# Nanobody side chains against a Weeksellaceae IS200-like transposase domain

The site on this transposase IS200-like domain-containing protein posed a problem of mixed chemistry. A helical surface interleaved acids and lysines with leucines, beside strands bearing isoleucine and tyrosine, so a binder had to cover greasy groups while accommodating charges of both signs.

Target sequence: MQIREQHLEESRFYHIYNRGINGQPIFLNDNHYKFFLKKTEKYLLSYFDIYAYCLMRNHFHFLLRTKELDPDIFPKSNGKTQGLHSAHHVYSKQLGKLISSYTQAFNKVEKRHGPLLESP

Starting nanobody: QVQLQESGGGLVQTGGSLRLSCKASGRYFSAYSVAWSRQAPGKQREFVASISNDGSTTYYSGSVKGRFTVSRDNAKETVYLQMNDLKPEDSAVYYCAAVLLGRDIRRLELFVYWGRGTQVTVSS

Modelled complex:
């Protein structure tokens, strides 16, 4: 159930996949691809090494490696206060920011509302 | 964000050489592929040359292949275009552009960041 495949740890490789709800297109033109790449830079490059990506009309893939978190910014617990789920939260939050920021940009230019991409 | 600044343009005689530089400012330059394009007055922007983020792959347009060489120095966050045997038809504003990684770095329409350009003028 729980399974480690949902748990993002430092210095690990992940295949990240998402698609449009009901298979809908999420990239309609070159500007949408550029929006997505700008958001990728903004939200992912500080936390991930990106080894490959594929941006298809209705889905995308990343091959990523999580970077080590800077202990000066994200202090590691010596005993009991902060746990490993804090690293997971940091990475998951950045992926969520990418999705929500792109969805917001897409919705604005396409004059639509609501979610664009499926939840895992 | 990546900001790009071209330099090294100028006036040169036919048959001469010029080296353009594309200096990047910003973080993670080594994740970006870079292309050179050019645009002469009244003409569409055309692909000149490109180099992958790690330098392992280069492409050239047919009109410059064998005369121009693209290279990069990621420690200096700079891409170079060495232009040899210059011809009057090489006269244009030269622009560098960057995209994160990229599968086909010959397609200029997918490049996200663009420099302001540097003029190259080749006299007869």
């Amino acid at each position: 159930m729980q399974i480690r495949e949902q748990h993002l740890e430092e210095s690990r490789f992940y295949h990240i996949y998402n698609r449009g709800i009901n298979g809908q297109p999420i990239f309609l033109n070159d500007n949408h691809y550029k929006f997505f790449l700008k958001k990728t830079e903004k939200y992912l490059l500080s936390y991930f090494d990106i080894y490959a990506y594929c941006l298809m009309r209705n889905h995308f893939h990343f091959l990523l490696r999580t970077k080590e978190l800077d202990p000066d910014i994200f202090p590691k617990s010596n005993g009991k206060t902060q746990g490993l789920h804090s690293a997971h939260h940091v990475y998951s939050k950045q992926l969520g920011k990418l999705i929500s920021s792109y969805t917001q940009a897409f919705n604005k230019v396409e004059k639509r509302h609501g979610p664009l991409l499926e939840s895992p | 964000q990546v900001q790009l600044q071209e330099s090294g343009g100028g006036l040169v005689q036919t048959g001469g050489s010029l080296r353009l530089s594309c200096k990047a400012s910003g973080r993670y330059f080594s994740a970006y592929s870079v292309a050179w394009s050019r645009q002469a007055p009244g003409k569409q922007r055309e692909f000149v040359a490109s180099i992958s983020n790690d330098g392992s792959t280069t492409y050239y347009s047919g009109s410059v292949k064998g005369r121009f060489t693209v290279s990069r120095d990621n420690a200096k966050e700079t891409v170079y275009l060495q232009m040899n045997d210059l011809k009057p038809e090489d006269s244009a504003v030269y622009y560098c552009a960057a995209v994160l990684l990229g599968r086909d770095i010959r397609r200029l329409e997918l490049f996200v960041y663009w420099g302001r350009g540097t003029q190259v003028t080749v006299s007869s």

All structures and binding effects here were computed, and none was measured in a laboratory. Numbering is sequential along each chain, and every swap was in the nanobody. The starting design served as the initial running best.

## 1. Y28T and F111W

Y28 in CDR1 lay against target L45 and hydrogen-bonded to S46, while F111 in CDR3 grazed target K34. The predicted binding verdict on swapping both was strongly unfavorable. The mutant could not be placed reliably, and neither swap could be blamed individually.

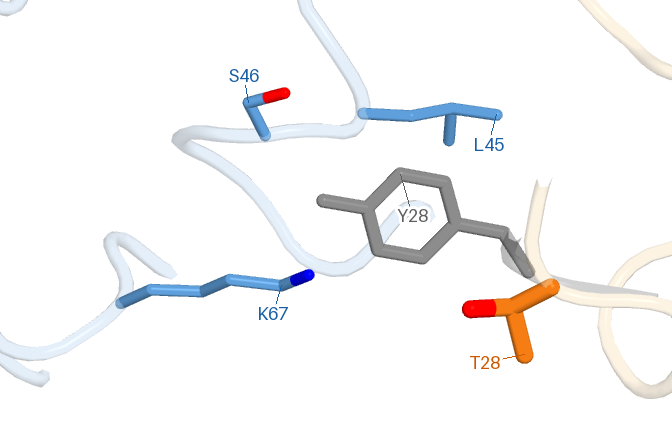
Y28T overlaid on the earlier pose near target L45, S46 and K67, with the old side chain gray, the new one orange and target residues blue. Dashes in these pictures mark polar contacts in a single prediction; a bond that most other predictions lack is treated as absent in the text.

## 2. Y113F

Y113 in CDR3 rested on target E41 and hydrogen-bonded to it. Engineered into the running best, Y113F roughly preserved predicted binding. Phenylalanine lacks the hydroxyl and kept no stable contact, suggesting that the hydrogen bond contributed little overall. Tyrosine stayed.

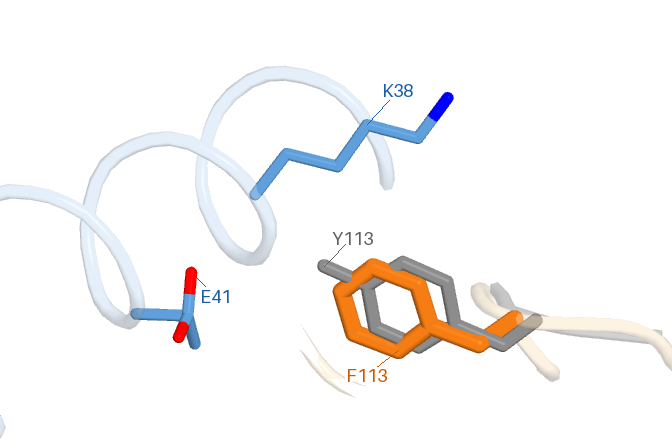
Y113F beside target K38 and E41.

## 3. V112L

V112 in CDR3 sat against K34, L37 and K38 on the target helix. In silico, V112L raised affinity, and the mutant became the running best. Leucine lay against both lysines, and nanobody L101 picked up target Y51. The longer side chain may have better covered the lysines' hydrocarbon stems.

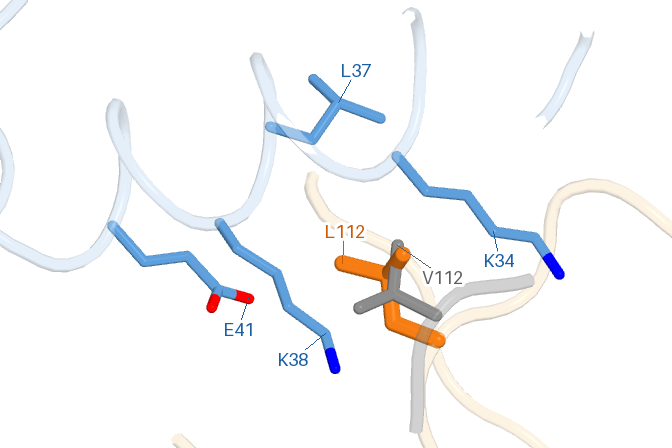
V112L among target K34, L37, K38 and E41.

## 4. L110T

L110 in CDR3 leaned on target D30. L110T was expected to leave binding about as it was. Threonine only brushed target K34, but nanobody E109 no longer sat close to D30, so reduced repulsion may have offset the lost packing. Leucine was retained.

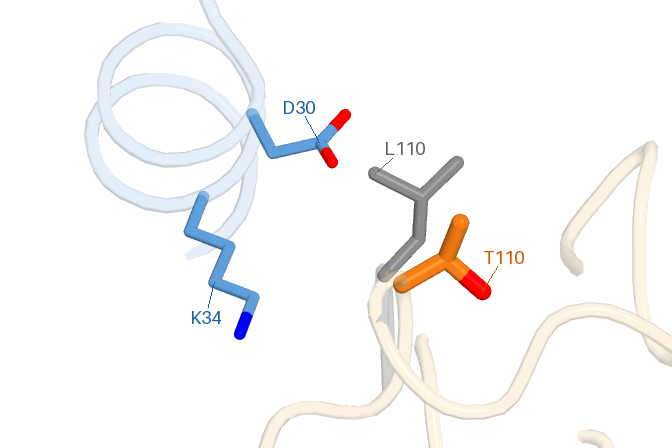
L110T near target D30 and K34.

## 5. Y32R, L101G and L112V

Y32 in CDR1 hydrogen-bonded to target E41, L101 in CDR3 covered target I50, Y51 and Y53, and L112 met the two lysines. What these swaps produced was much weaker predicted binding. R32 formed a salt bridge with E41 and V112 still met the lysines, but G101 scarcely reached Y53. Lost hydrophobic cover on the strand was a plausible cause, although the mutant also undid V112L.

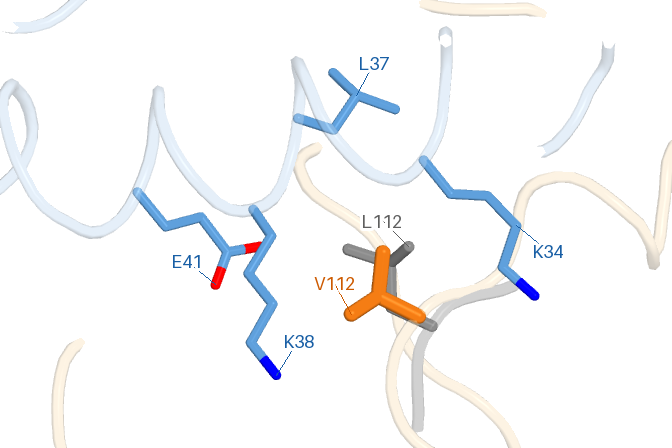
L112V among target K34, L37, K38 and E41.

## 6. L101M and R107P

L101 covered the target strand, and R107 in CDR3 formed a salt bridge with target D30. This variant was predicted to be strongly destabilizing for binding. No dependable pose emerged. Proline removes the charge and constrains the backbone, but its effect could not be separated from methionine's.

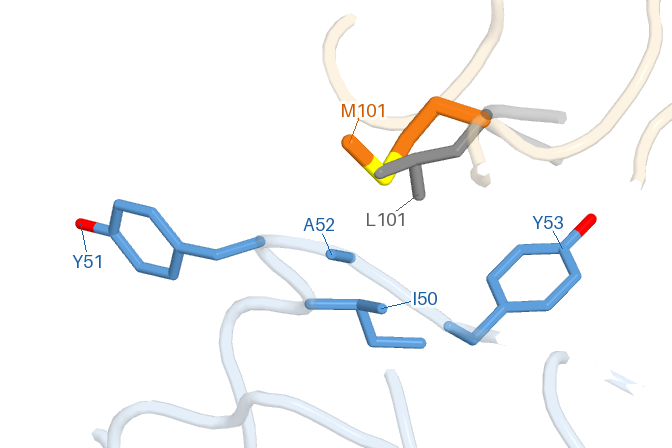
L101M against target I50, Y51, A52 and Y53.

## 7. V99I and R103L

Both CDR3 residues made only glancing contacts, V99 with target L37 and Y53, and R103 with target Y53 and C54. The computed verdict on the pair was favorable, and both swaps entered the running best. I99 now packed against L37, while L103 remained peripheral. Isoleucine's extra carbon may have filled a gap, though neither swap was tested alone.

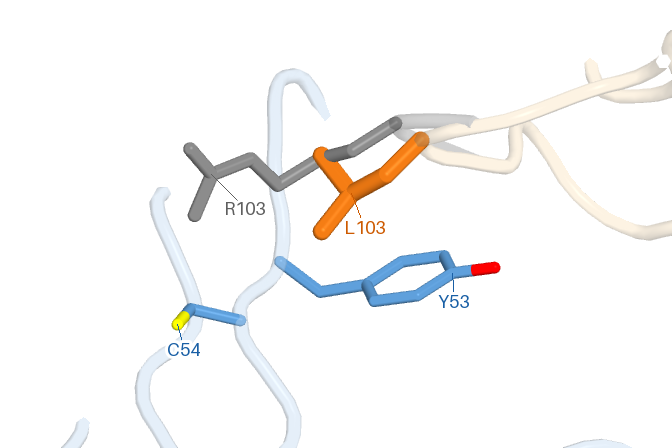
R103L near target Y53 and C54.

## 8. Y28I and F111Y

Y28 rested on target L45 and S46, and F111 skimmed target K34. Built into the running best, these swaps loosened predicted binding. I28 only grazed target L45 and K67, while Y111 stayed marginal. Lost packing near L45, with nothing nearby to replace it, possibly contributed.

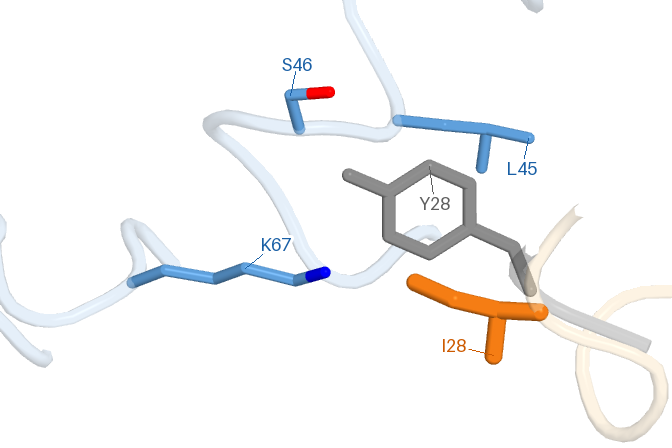
Y28I near target L45, S46 and K67.

## 9. Y28V and L100T

Y28 still lay on target L45 and S46. L100 in CDR3 contacted target T40 and L45, and its backbone hydrogen-bonded to target Y53. In silico, the two swaps lowered affinity sharply. The pose was uncertain, perhaps because both shortened side chains that had covered L45.

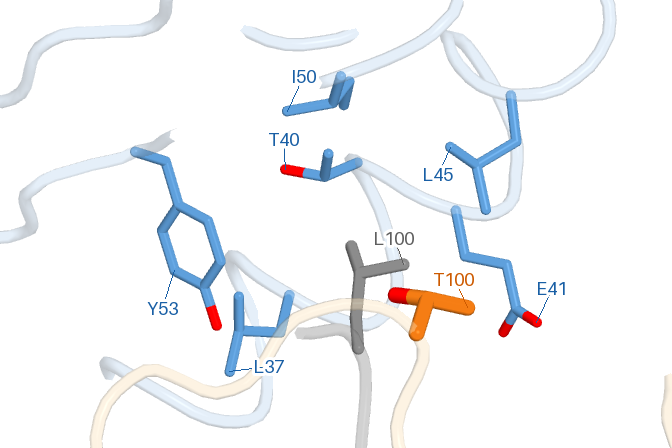
L100T among target L37, T40, E41, L45, I50 and Y53.

## 10. A31V, I99K and L112V

A31 in CDR1 just reached target L45, I99 sat on target L37, and L112 met the lysines. This combination was expected to weaken binding greatly. It gave no trustworthy structure. A charge against L37 and the return to valine at 112 were both suspects.

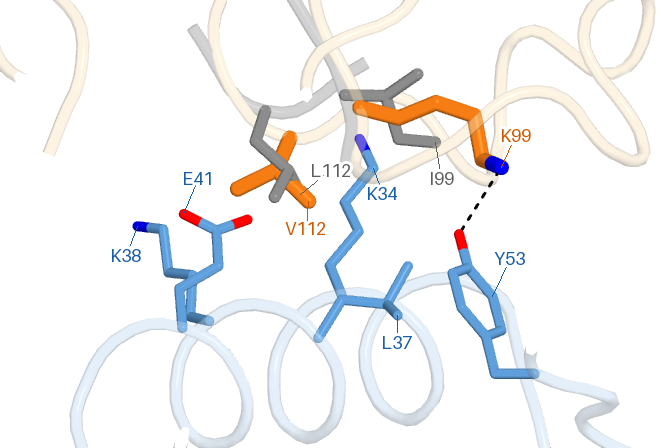
L112V and I99K near target K34, L37, K38, E41 and Y53.

## 11. L112R

L112 lay along target K34 and K38. What L112R produced in the model was far weaker binding. Arginine gained a salt bridge with target E41 but brought its positive charge close to K38. That repulsion and the lost K34 packing probably outweighed the new pair.

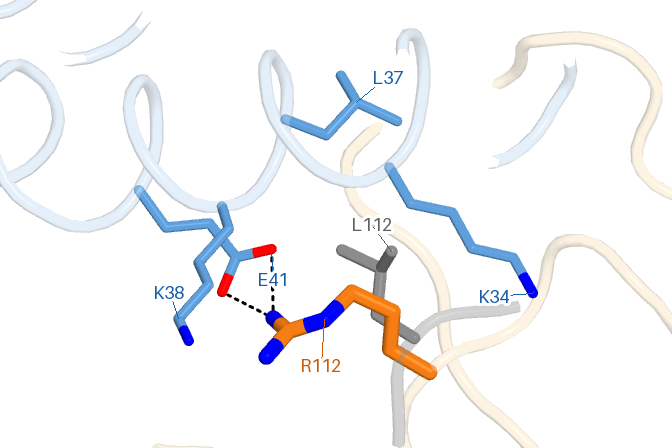
L112R among target K34, L37, K38 and E41.

## 12. I99M and L101G

I99 contacted target L37, and L101 covered target I50 and Y53. The prediction classed this variant as severely destabilizing for binding. Both replacements made only faint contact. Nanobody G102 and E109 also lost backbone hydrogen bonds, and R107 its salt bridge, suggesting that these hydrophobic residues had helped seat the whole loop.

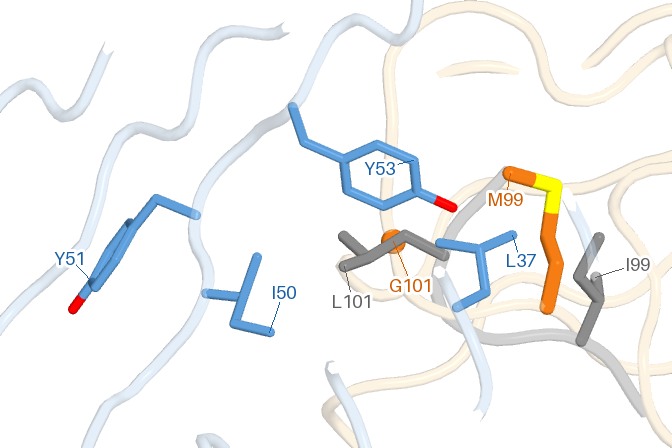
L101G and I99M near target L37, I50, Y51 and Y53.

## 13. L112D

L112 was still in contact with target K34 and K38. For L112D, the predicted binding verdict was heavily unfavorable, even though aspartate formed salt bridges with both lysines. Stripping water from the charges may have cost more than pairing repaid. Together with L112R, this pointed to a preference for an uncharged side chain.

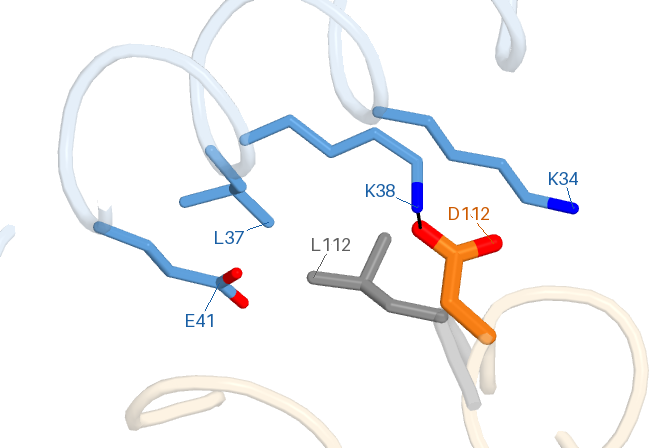
L112D among target K34, L37, K38 and E41.

## 14. Y28D and Y113D

Y28 touched target L45 and S46, and Y113 hydrogen-bonded to target E41. Introduced into the running best, the aspartates greatly loosened predicted binding. The complex could not be modelled with confidence. Repulsion from target E41 and D49 was conceivable, as was the loss of two aromatic rings.

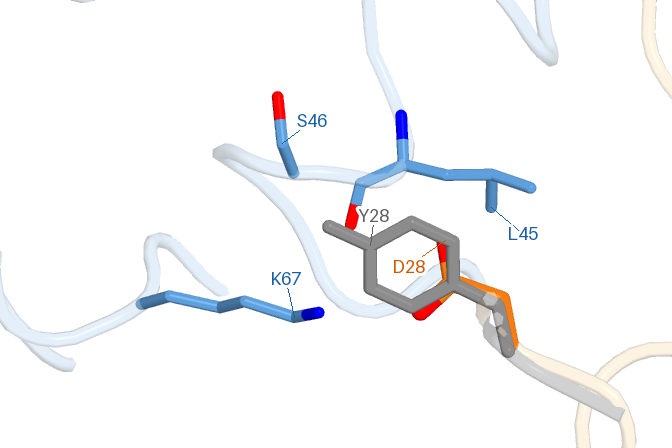
Y28D overlaid on the earlier pose near target L45, S46 and K67.

## 15. Y28R, A31L and I105L

Y28 lay on target L45 and S46, A31 grazed L45, and I105 in CDR3 had no persistent contact. In silico, the trio raised affinity, and all three swaps joined the running best. L31 packed against L45, R28 brushed target D49, and L105 remained unengaged. Nanobody R27 also gained contact with target E41. Leucine may have taken over the covering of L45, which would explain why Y28 could go, but no swap was isolated.

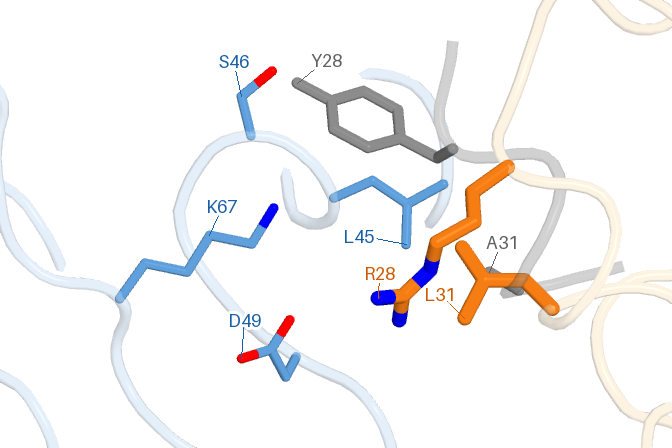
Y28R and A31L near target L45, S46, D49 and K67.

## 16. I99H, L110V and L112I

I99 touched target L37, L110 touched target D30 and Y33, and L112 spanned target K34, L37 and K38. Swapping all three was expected to weaken binding substantially. No reliable pose was found. A polar ring at 99 or branching nearer the backbone at 110 and 112 might have disturbed the fit.

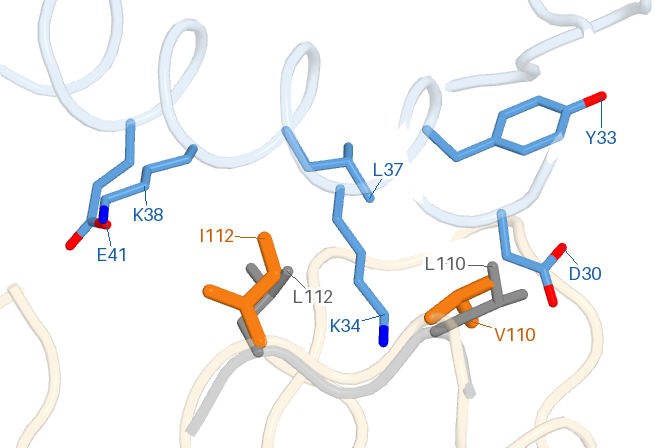
L112I and L110V near target D30, Y33, K34, L37, K38 and E41.

## The resulting design

Mutant 15 was the overall best, carrying Y28R, A31L, V99I, R103L, I105L and V112L. Its interface was modelled confidently, and its predicted binding far exceeded that of the starting nanobody.

Final nanobody: QVQLQESGGGLVQTGGSLRLSCKASGRRFSLYSVAWSRQAPGKQREFVASISNDGSTTYYSGSVKGRFTVSRDNAKETVYLQMNDLKPEDSAVYYCAAILLGLDLRRLELFLYWGRGTQVTVSS

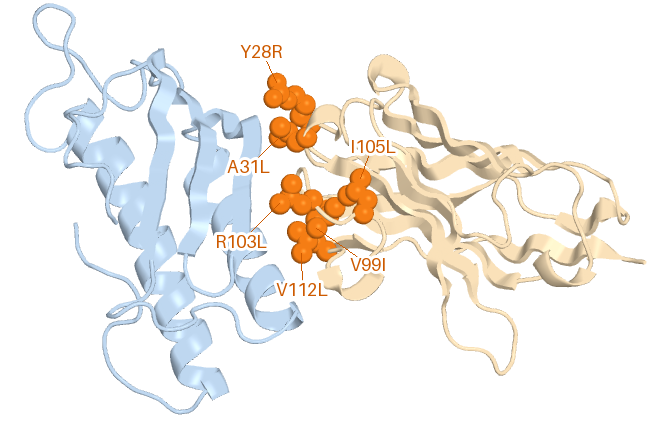
The whole final complex, with the target pale blue, the nanobody pale orange and side chains differing from the start as orange spheres.

## What the predictions favored

The predictions favored aliphatic cover from the nanobody: L112 across target K34, L37 and K38, I99 on L37, L31 and L100 on L45, and L101 on I50, A52 and Y53. Leucine at 112 had the clearest support, since the other positions changed only in combinations.

Polar contacts surrounded this core. Nanobody R27, Y32 and Y113 engaged target E41, R107 paired with target D30, and the backbones of L100 and G102 bonded to target Y53. Y113F and L110T were each tolerated.

The predictions disfavored either charge at 112, even when it made salt bridges. They also disfavored mutants that stripped the side chain from 101, replaced I99 with lysine, methionine or histidine, or shrank Y28 without supplying other cover for target L45.